Biochemist: The target is an N-terminal phage integrase SAM-like domain-containing protein from Bacillota: MTFADFIQLYMKDFEERVKPSTKANKVHPIELKIILFFGKKVLEGIKPTDVHKWQNELKNYRNKNSEGYSETYLRSINNQLTAIFNYAVKYYGLKENPCHKAGTSL

The starting binder is a nanobody, numbered sequentially: QVQLQESGGGLVQAGGSLRLSCAASGRTDDLFAVGWFRQAPGKEREFVAAVVLIVGFTYYADSVKGRFTISRDNAKNTVFLQMNSLKPEDTAVYYCAGNLNSPRVLDPEEYDYWGKGTQVTVSS

Folding the sequences together gives this model.
Amino acid sequence: MTFADFIQLYMKDFEERVKPSTKANKVHPIELKIILFFGKKVLEGIKPTDVHKWQNELKNYRNKNSEGYSETYLRSINNQLTAIFNYAVKYYGLKENPCHKAGTSL
Amino acid sequence: QVQLQESGGGLVQAGGSLRLSCAASGRTDDLFAVGWFRQAPGKEREFVAAVVLIVGFTYYADSVKGRFTISRDNAKNTVFLQMNSLKPEDTAVYYCAGNLNSPRVLDPEEYDYWGKGTQVTVSS
Repeated sequence: MTFADFIQLYMKDFEERVKPSTKANKVHPIELKIILFFGKKVLEGIKPTDVHKWQNELKNYRNKNSEGYSETYLRSINNQLTAIFNYAVKYYGLKENPCHKAGTSL
Repeated sequence: QVQLQESGGGLVQAGGSLRLSCAASGRTDDLFAVGWFRQAPGKEREFVAAVVLIVGFTYYADSVKGRFTISRDNAKNTVFLQMNSLKPEDTAVYYCAGNLNSPRVLDPEEYDYWGKGTQVTVSS
């Protein structure tokens, strides 16, 4: 199964906790940033190097004003990815969480 | 290289329903999300609804929640907007838009492809 398939199961198990906001706003949903990078990857094939590459891309991002993401935001999105993979390990038979061996550049 | 074409607009009385269609062609596998936006005369374009294609997550503006439903067909080449309980304030040109790679699905500036629009007019 792909990460996108898994995230649908994850979201169903947490019925309303992380449902995309029904409120119109311009803030990035953390889940959609994760889905953009990992969505088409096979869940069991995601390696620590994929997580490390993702972390570096987030850390190096700059907008038009040369502003990057805050440390608090980067920590929050990394924690969400870690929690998603911990859930996969606990309930869906994933052998190990790739976030644990990625190191952290965030 | 995605082309979007809206259809299904028209004139309807308040309380009525319309179903808009957005046909996508070209390199549609590259789309992350499809959104509906609307613009009334003298107003800025506003978000209506979106679907993230790979996961099926849907988003709605508060003004349409519970009345409008975004959906797609099994081929993923057509996105629909079912508009129920229509009000005169829903009168606008409705645009279908395609988002290649942005998580900001409510933000019209993050959409790369736009249809020409279809007029929806709700009379009292």

Structural biologist: All the complexes are modeled, so both structures and binding outcomes are predictions rather than measurements.

Biochemist: The first mutant carries Phe32His, Arg104Val and Leu106Arg. The binder's Phe32, in CDR1, rests on the target's Leu32, Ile35 and Leu36, while the two CDR3 residues make no lasting contact. Could these substitutions boost affinity?

Structural biologist: No, predicted binding falls sharply, and no reliable pose emerges. Polar histidine may suit that hydrophobic helical patch poorly, but the three effects can't be separated.

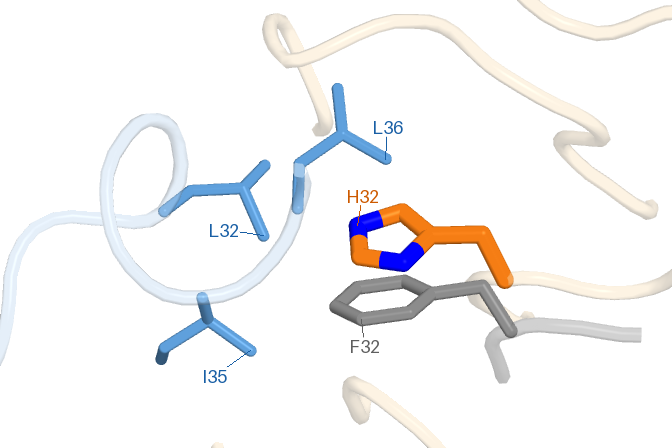
Phe32His beside the target's Leu32, Ile35 and Leu36, with the old side chain gray, the new one orange and target residues blue. These views use one predicted model apiece and draw its polar contacts as dashes; some don't hold up in repeat predictions, and the text doesn't count them.

Biochemist: Does Phe32Thr alone, over that same patch, loosen the binder's hold?

Structural biologist: Yes, the predicted hold is far weaker, with no dependable placement. Threonine is probably too short and polar to cover what the ring covers.

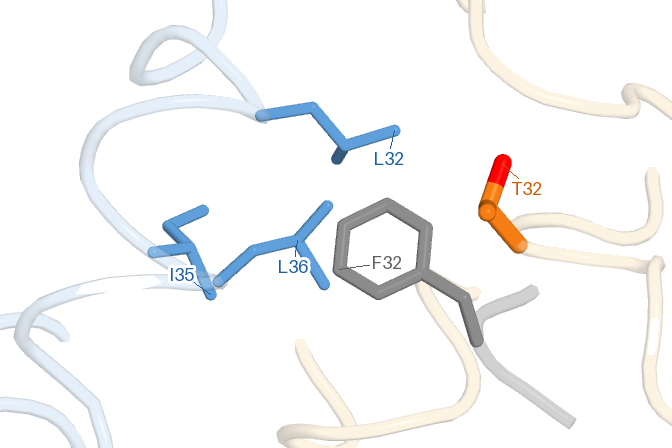
Phe32Thr with the target's Leu32, Ile35 and Leu36.

Biochemist: In CDR2, Val52 touches the target's Leu32, Ile54 its Ala4, Gly39 and Lys40, and Val55 its Ala4, Gln8 and Ile35. Would Val52Met, Ile54Asp and Val55Leu hold more firmly?

Structural biologist: No, much less firmly in the prediction, which finds no convincing pose. Aspartate may bring charge into nonpolar packing, or the longer side chains may crowd it.

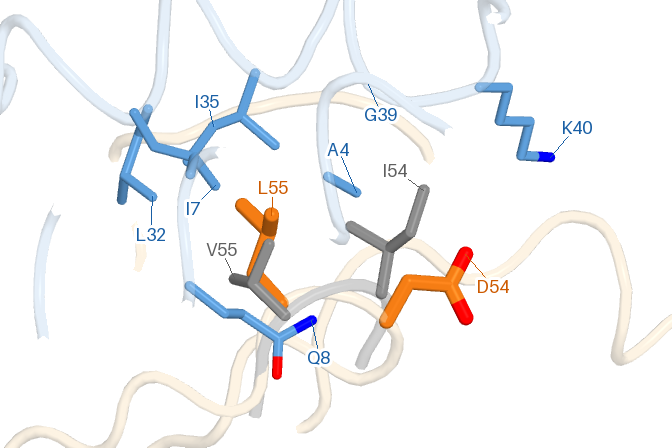
Val55Leu and Ile54Asp laid onto the parent's pose, near the target's Ala4, Gln8, Ile35, Gly39 and Lys40.

Biochemist: Phe32Val and Ile54Glu alter two of those packing residues, and Asp107Tyr a CDR3 residue without stable contact. Is that combination a stronger binder?

Structural biologist: No, it's predicted to be far weaker, and its placement is uncertain. Shrinking the binder's Phe32 and charging position 54 could each spoil hydrophobic contact, though neither is isolated.

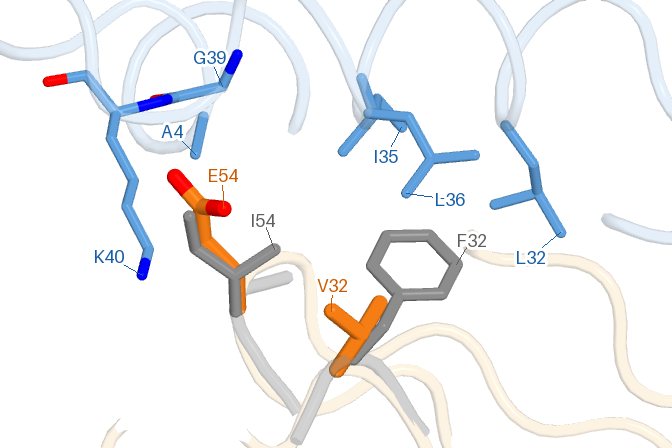
Ile54Glu and Phe32Val laid onto the parent's pose, with the target's Ala4, Leu32, Ile35, Leu36, Gly39 and Lys40.

Biochemist: Asn101 in CDR3 only grazes the target's Leu36. With Asn101Phe, should we expect improvement?

Structural biologist: No, expect a steep decline, with no trustworthy pose. So slight a contact doesn't explain it; perhaps the ring lacks room or reshapes the loop.

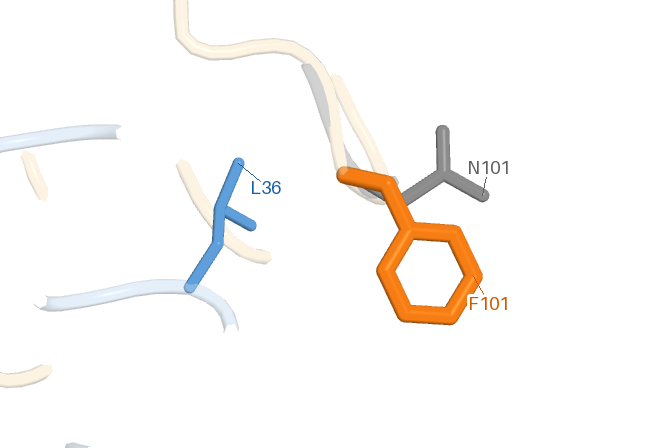
Asn101Phe laid onto the parent's pose, beside the target's Leu36.

Biochemist: Could Val55Ser, where valine meets the target's Ala4, Gln8 and Ile35, boost binding?

Structural biologist: No, it likely reduces binding greatly, and the model settles on no pose. With nothing else changed, a hydroxyl seems a poor exchange for valine's nonpolar contact.

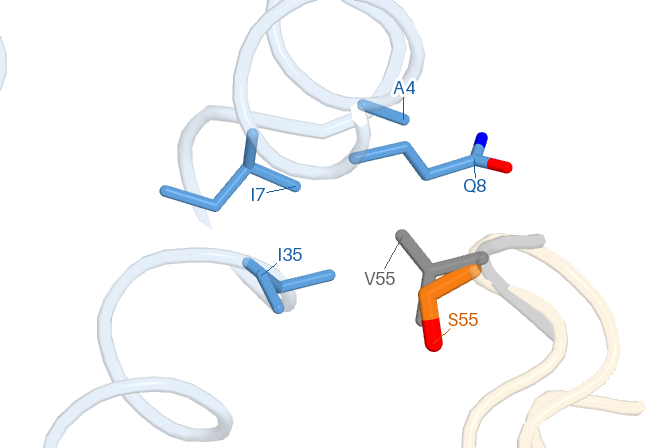
Val55Ser laid onto the parent's pose, with the target's Ala4, Ile7, Gln8 and Ile35.

Biochemist: Take Val55Gly at that site, with Pro103Asp and Leu106Thr in CDR3. Proline lies against the target's Leu32 and Lys33, and Leu106 has no regular partner. Does this loosen the hold?

Structural biologist: No, the predicted hold is about the same, so we keep the parent. The pose shifts: Gly55's backbone hydrogen-bonds to the target's Gln8, and Asp103 keeps proline's contacts while forming a salt bridge with Lys33. The binder's Thr58 and Tyr59 gain hydrogen bonds to the backbone of the target's Asn25 and Val27, though its Lys65 approaches the target's like-charged Lys26. Gains and losses may cancel.

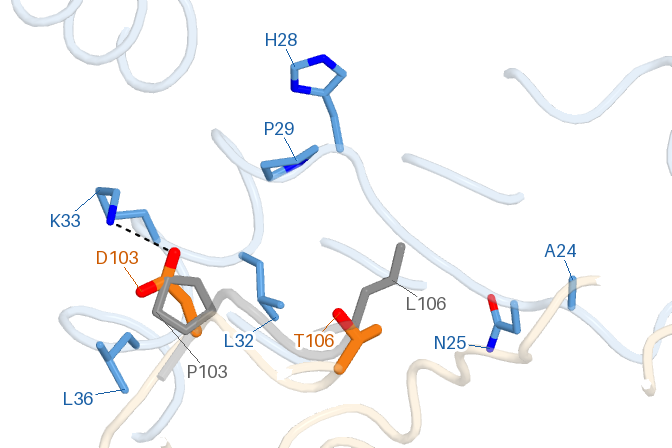
Pro103Asp and Leu106Thr, with target residues including Pro29, Leu32, Lys33 and Leu36.

Biochemist: Tyr59 in CDR2 leans on the target's Leu32. Would Tyr59Leu hold more firmly?

Structural biologist: No, far less firmly by prediction, and without a credible pose. In this parent, leucine apparently can't replace tyrosine's reach or its hydroxyl.

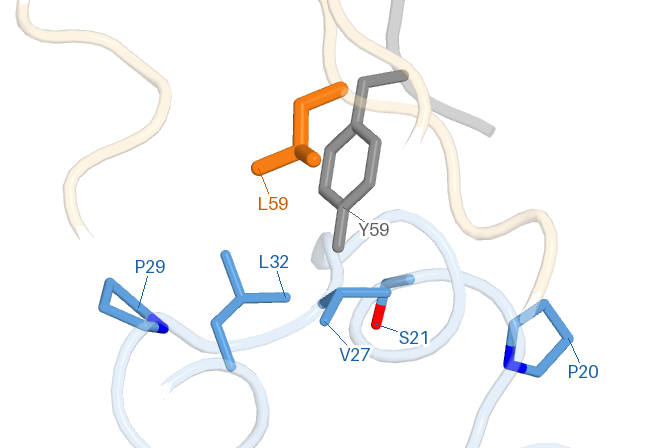
Tyr59Leu with the target's Val27, Pro29 and Leu32.

Biochemist: Is Pro103Asn, replacing the proline against the target's Leu32 and Lys33, a stronger binder?

Structural biologist: Yes, it's predicted to be stronger, and it becomes the parent. Asparagine keeps both contacts and, in the new parent's model, hydrogen-bonds to the backbone of the target's Pro29. A polar side chain or a freer backbone may suit this spot.

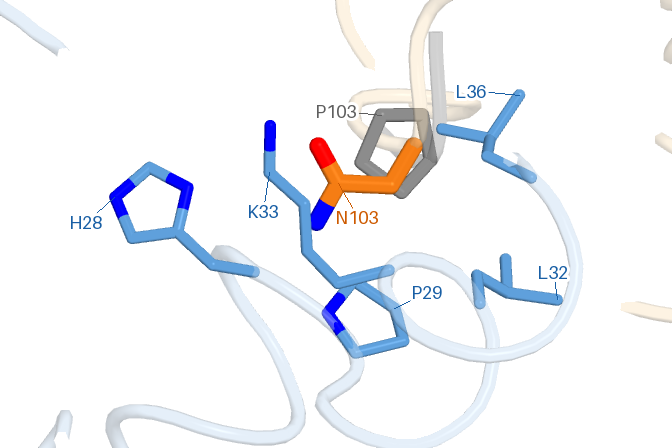
Pro103Asn with the target's Pro29, Leu32 and Lys33.

Biochemist: Phe57 in CDR2 now contacts the target's Met11, Glu31 and Ile35. Should we expect Phe57Trp to improve things?

Structural biologist: Yes, improvement is expected, and we carry it forward. Tryptophan retains those contacts and adds the target's His28 and Leu32, while the binder's Tyr59 gains a hydrogen bond to His28. The larger ring probably fills this surface better.

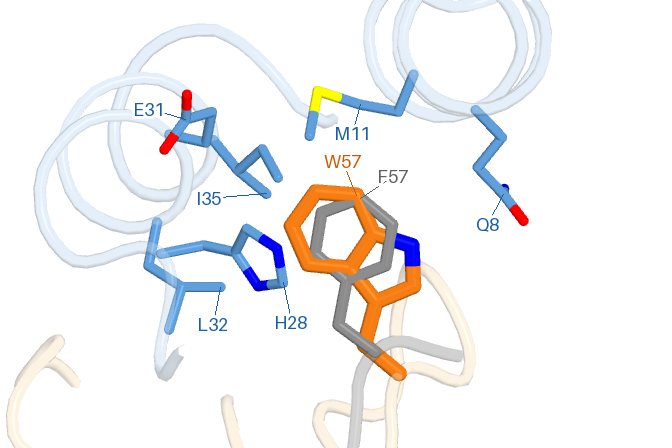
Phe57Trp with the target's Met11, His28, Glu31, Leu32 and Ile35.

Biochemist: Ser102 in CDR3 just brushes the target's Leu36. Could Ser102Trp boost affinity?

Structural biologist: No, it likely cuts binding severely, leaving no reliable pose. As at neighboring position 101, there may be no space for a ring.

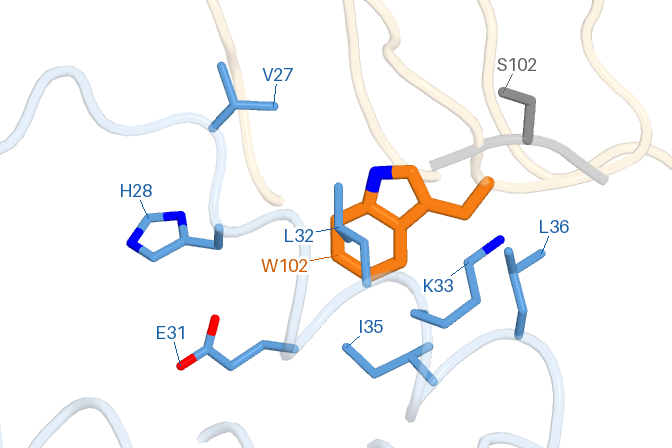
Ser102Trp laid onto the parent's pose, near the target's Leu32, Lys33, Ile35 and Leu36.

Biochemist: Consider Tyr59Thr, Asn103Asp and Val105Leu. Tyr59 now touches the target's Lys26, Val27 and Leu32, hydrogen-bonding to His28 and Val27's backbone. Asn103 meets Pro29, Leu32 and Lys33, and Val105 in CDR3 sits on Leu32. Do these weaken the hold?

Structural biologist: No, the predicted hold becomes firmer, making this the parent. Thr59 keeps only the Val27 contact, Asp103 forms a salt bridge with Lys33, and both Asp103 and Leu105 lie against the target's Leu32. The binder's Trp57 leaves Met11 and gains the target's loop at Asn25, Lys26 and Val27. Charge pairing, fuller packing and room freed for tryptophan could all help, but no single substitution can take the credit.

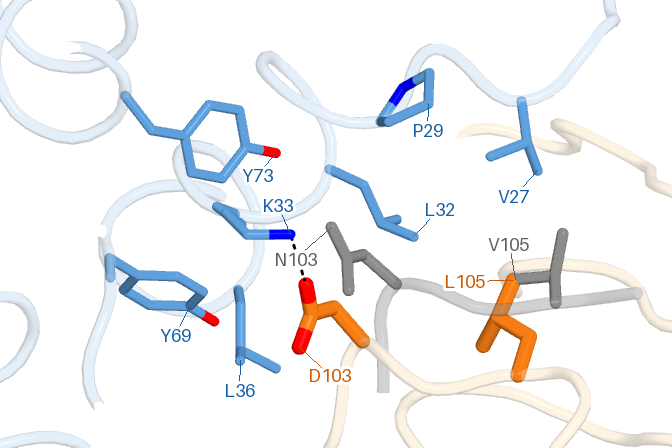
Asn103Asp and Val105Leu, with target residues including Val27, Pro29, Leu32 and Lys33.

Biochemist: Pro108 in CDR3 has no persistent target contact. Would Pro108Glu hold more firmly?

Structural biologist: No, about as firmly as before in the model, so the parent stays. Glutamate finds no partner either, which probably explains it.

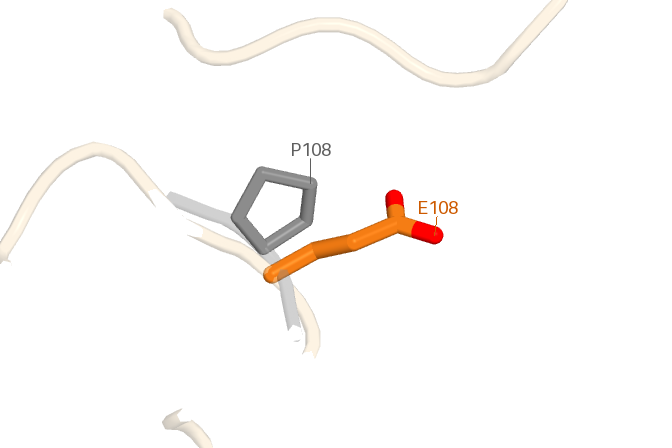
Pro108Glu, with no target residue close enough to be drawn.

Biochemist: Arg104 now hydrogen-bonds to the target's Tyr61 and Tyr69 and lies against Tyr61, while the binder's Leu100 and Leu106 make no consistent contact. Is a mutant with Leu100Val, Arg104Thr and Leu106Thr stronger?

Structural biologist: No, it's predicted to bind about as well, and isn't kept. Thr104 loses the hydrogen bonds and scarcely reaches Tyr61; the other two still lack partners.

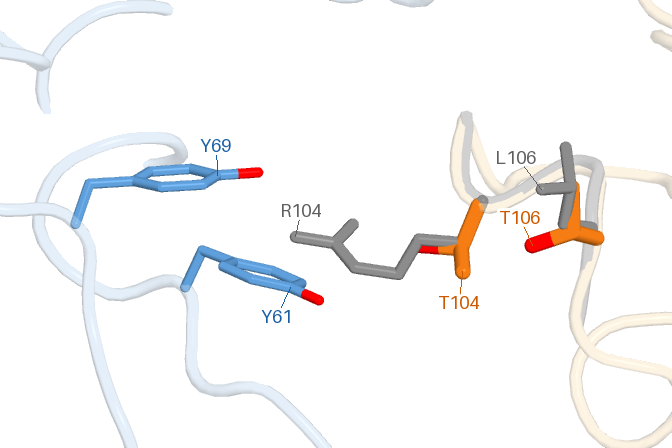
Arg104Thr and Leu106Thr with the target's Tyr61 and Tyr69.

Biochemist: With Arg104Thr alone, facing those same tyrosines, should we expect improvement?

Structural biologist: No, expect no meaningful change, so arginine stays. Threonine again only skims Tyr61, suggesting that arginine's hydrogen bonds add little, perhaps because water competes for them.

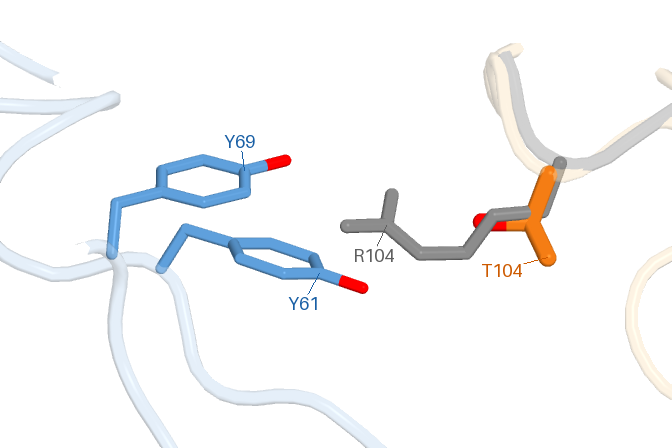
Arg104Thr with the target's Tyr61 and Tyr69.

Biochemist: Could Leu105Glu, where leucine covers the target's Leu32, boost binding?

Structural biologist: No, it likely lowers binding drastically. Glutamate hardly touches Leu32, and the binder's Trp57 slips from the Asn25–Val27 loop back to Met11. A charge probably can't supply the nonpolar packing that valine or leucine gives here.

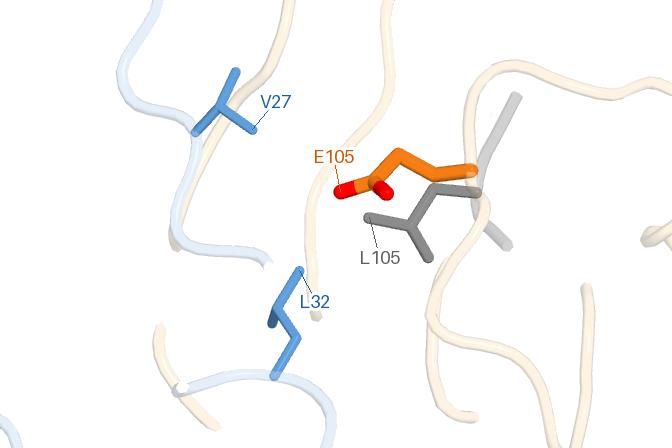
Leu105Glu with the target's Val27 and Leu32.

Biochemist: Which design comes out best overall?

Structural biologist: The one carrying Phe57Trp, Tyr59Thr, Pro103Asp and Val105Leu relative to the start. It has far better predicted binding and a confidently modeled interface: QVQLQESGGGLVQAGGSLRLSCAASGRTDDLFAVGWFRQAPGKEREFVAAVVLIVGWTTYADSVKGRFTISRDNAKNTVFLQMNSLKPEDTAVYYCAGNLNSDRLLDPEEYDYWGKGTQVTVSS

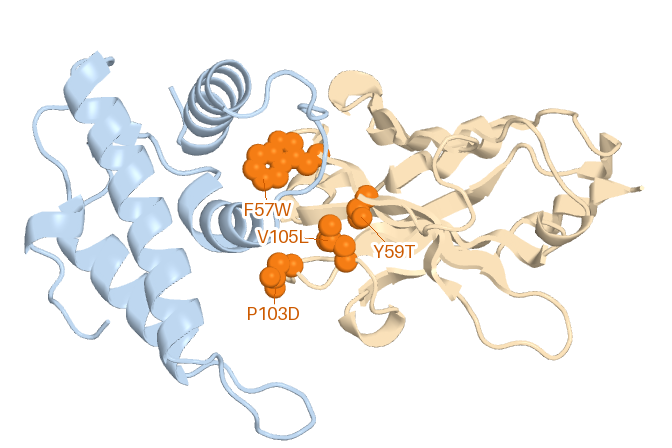
The final complex, with the target pale blue, the binder pale orange and side chains that differ from the start as orange spheres.

Biochemist: So what does this target want from a binder?

Structural biologist: The predictions favor hydrophobic cover for its helical Leu32, Ile35 and Leu36, supplied by the binder's Phe32, with Val52 and Leu105 against Leu32. Nonpolar Ile54 and Val55 extend that cover toward the target's Ala4. Position 57 favors tryptophan, spanning the helix and the Asn25–His28 loop, where the binder's Thr58 makes backbone hydrogen bonds and Thr59 touches Val27. Position 103 suits asparagine, or aspartate paired with the target's Lys33. The binder's Glu109 also pairs with the target's Lys64, though its worth is untested, while positions 100, 104, 106 and 108 tolerate some change.

The predictions argue against small or polar residues at binder position 32, serine at 55, bulky rings at 101 or 102, glutamate at 105 and, less certainly, acids at 54. Position 59 seems to depend on context: leucine alone is predicted to hurt badly, while threonine fits alongside Trp57, Asp103 and Leu105.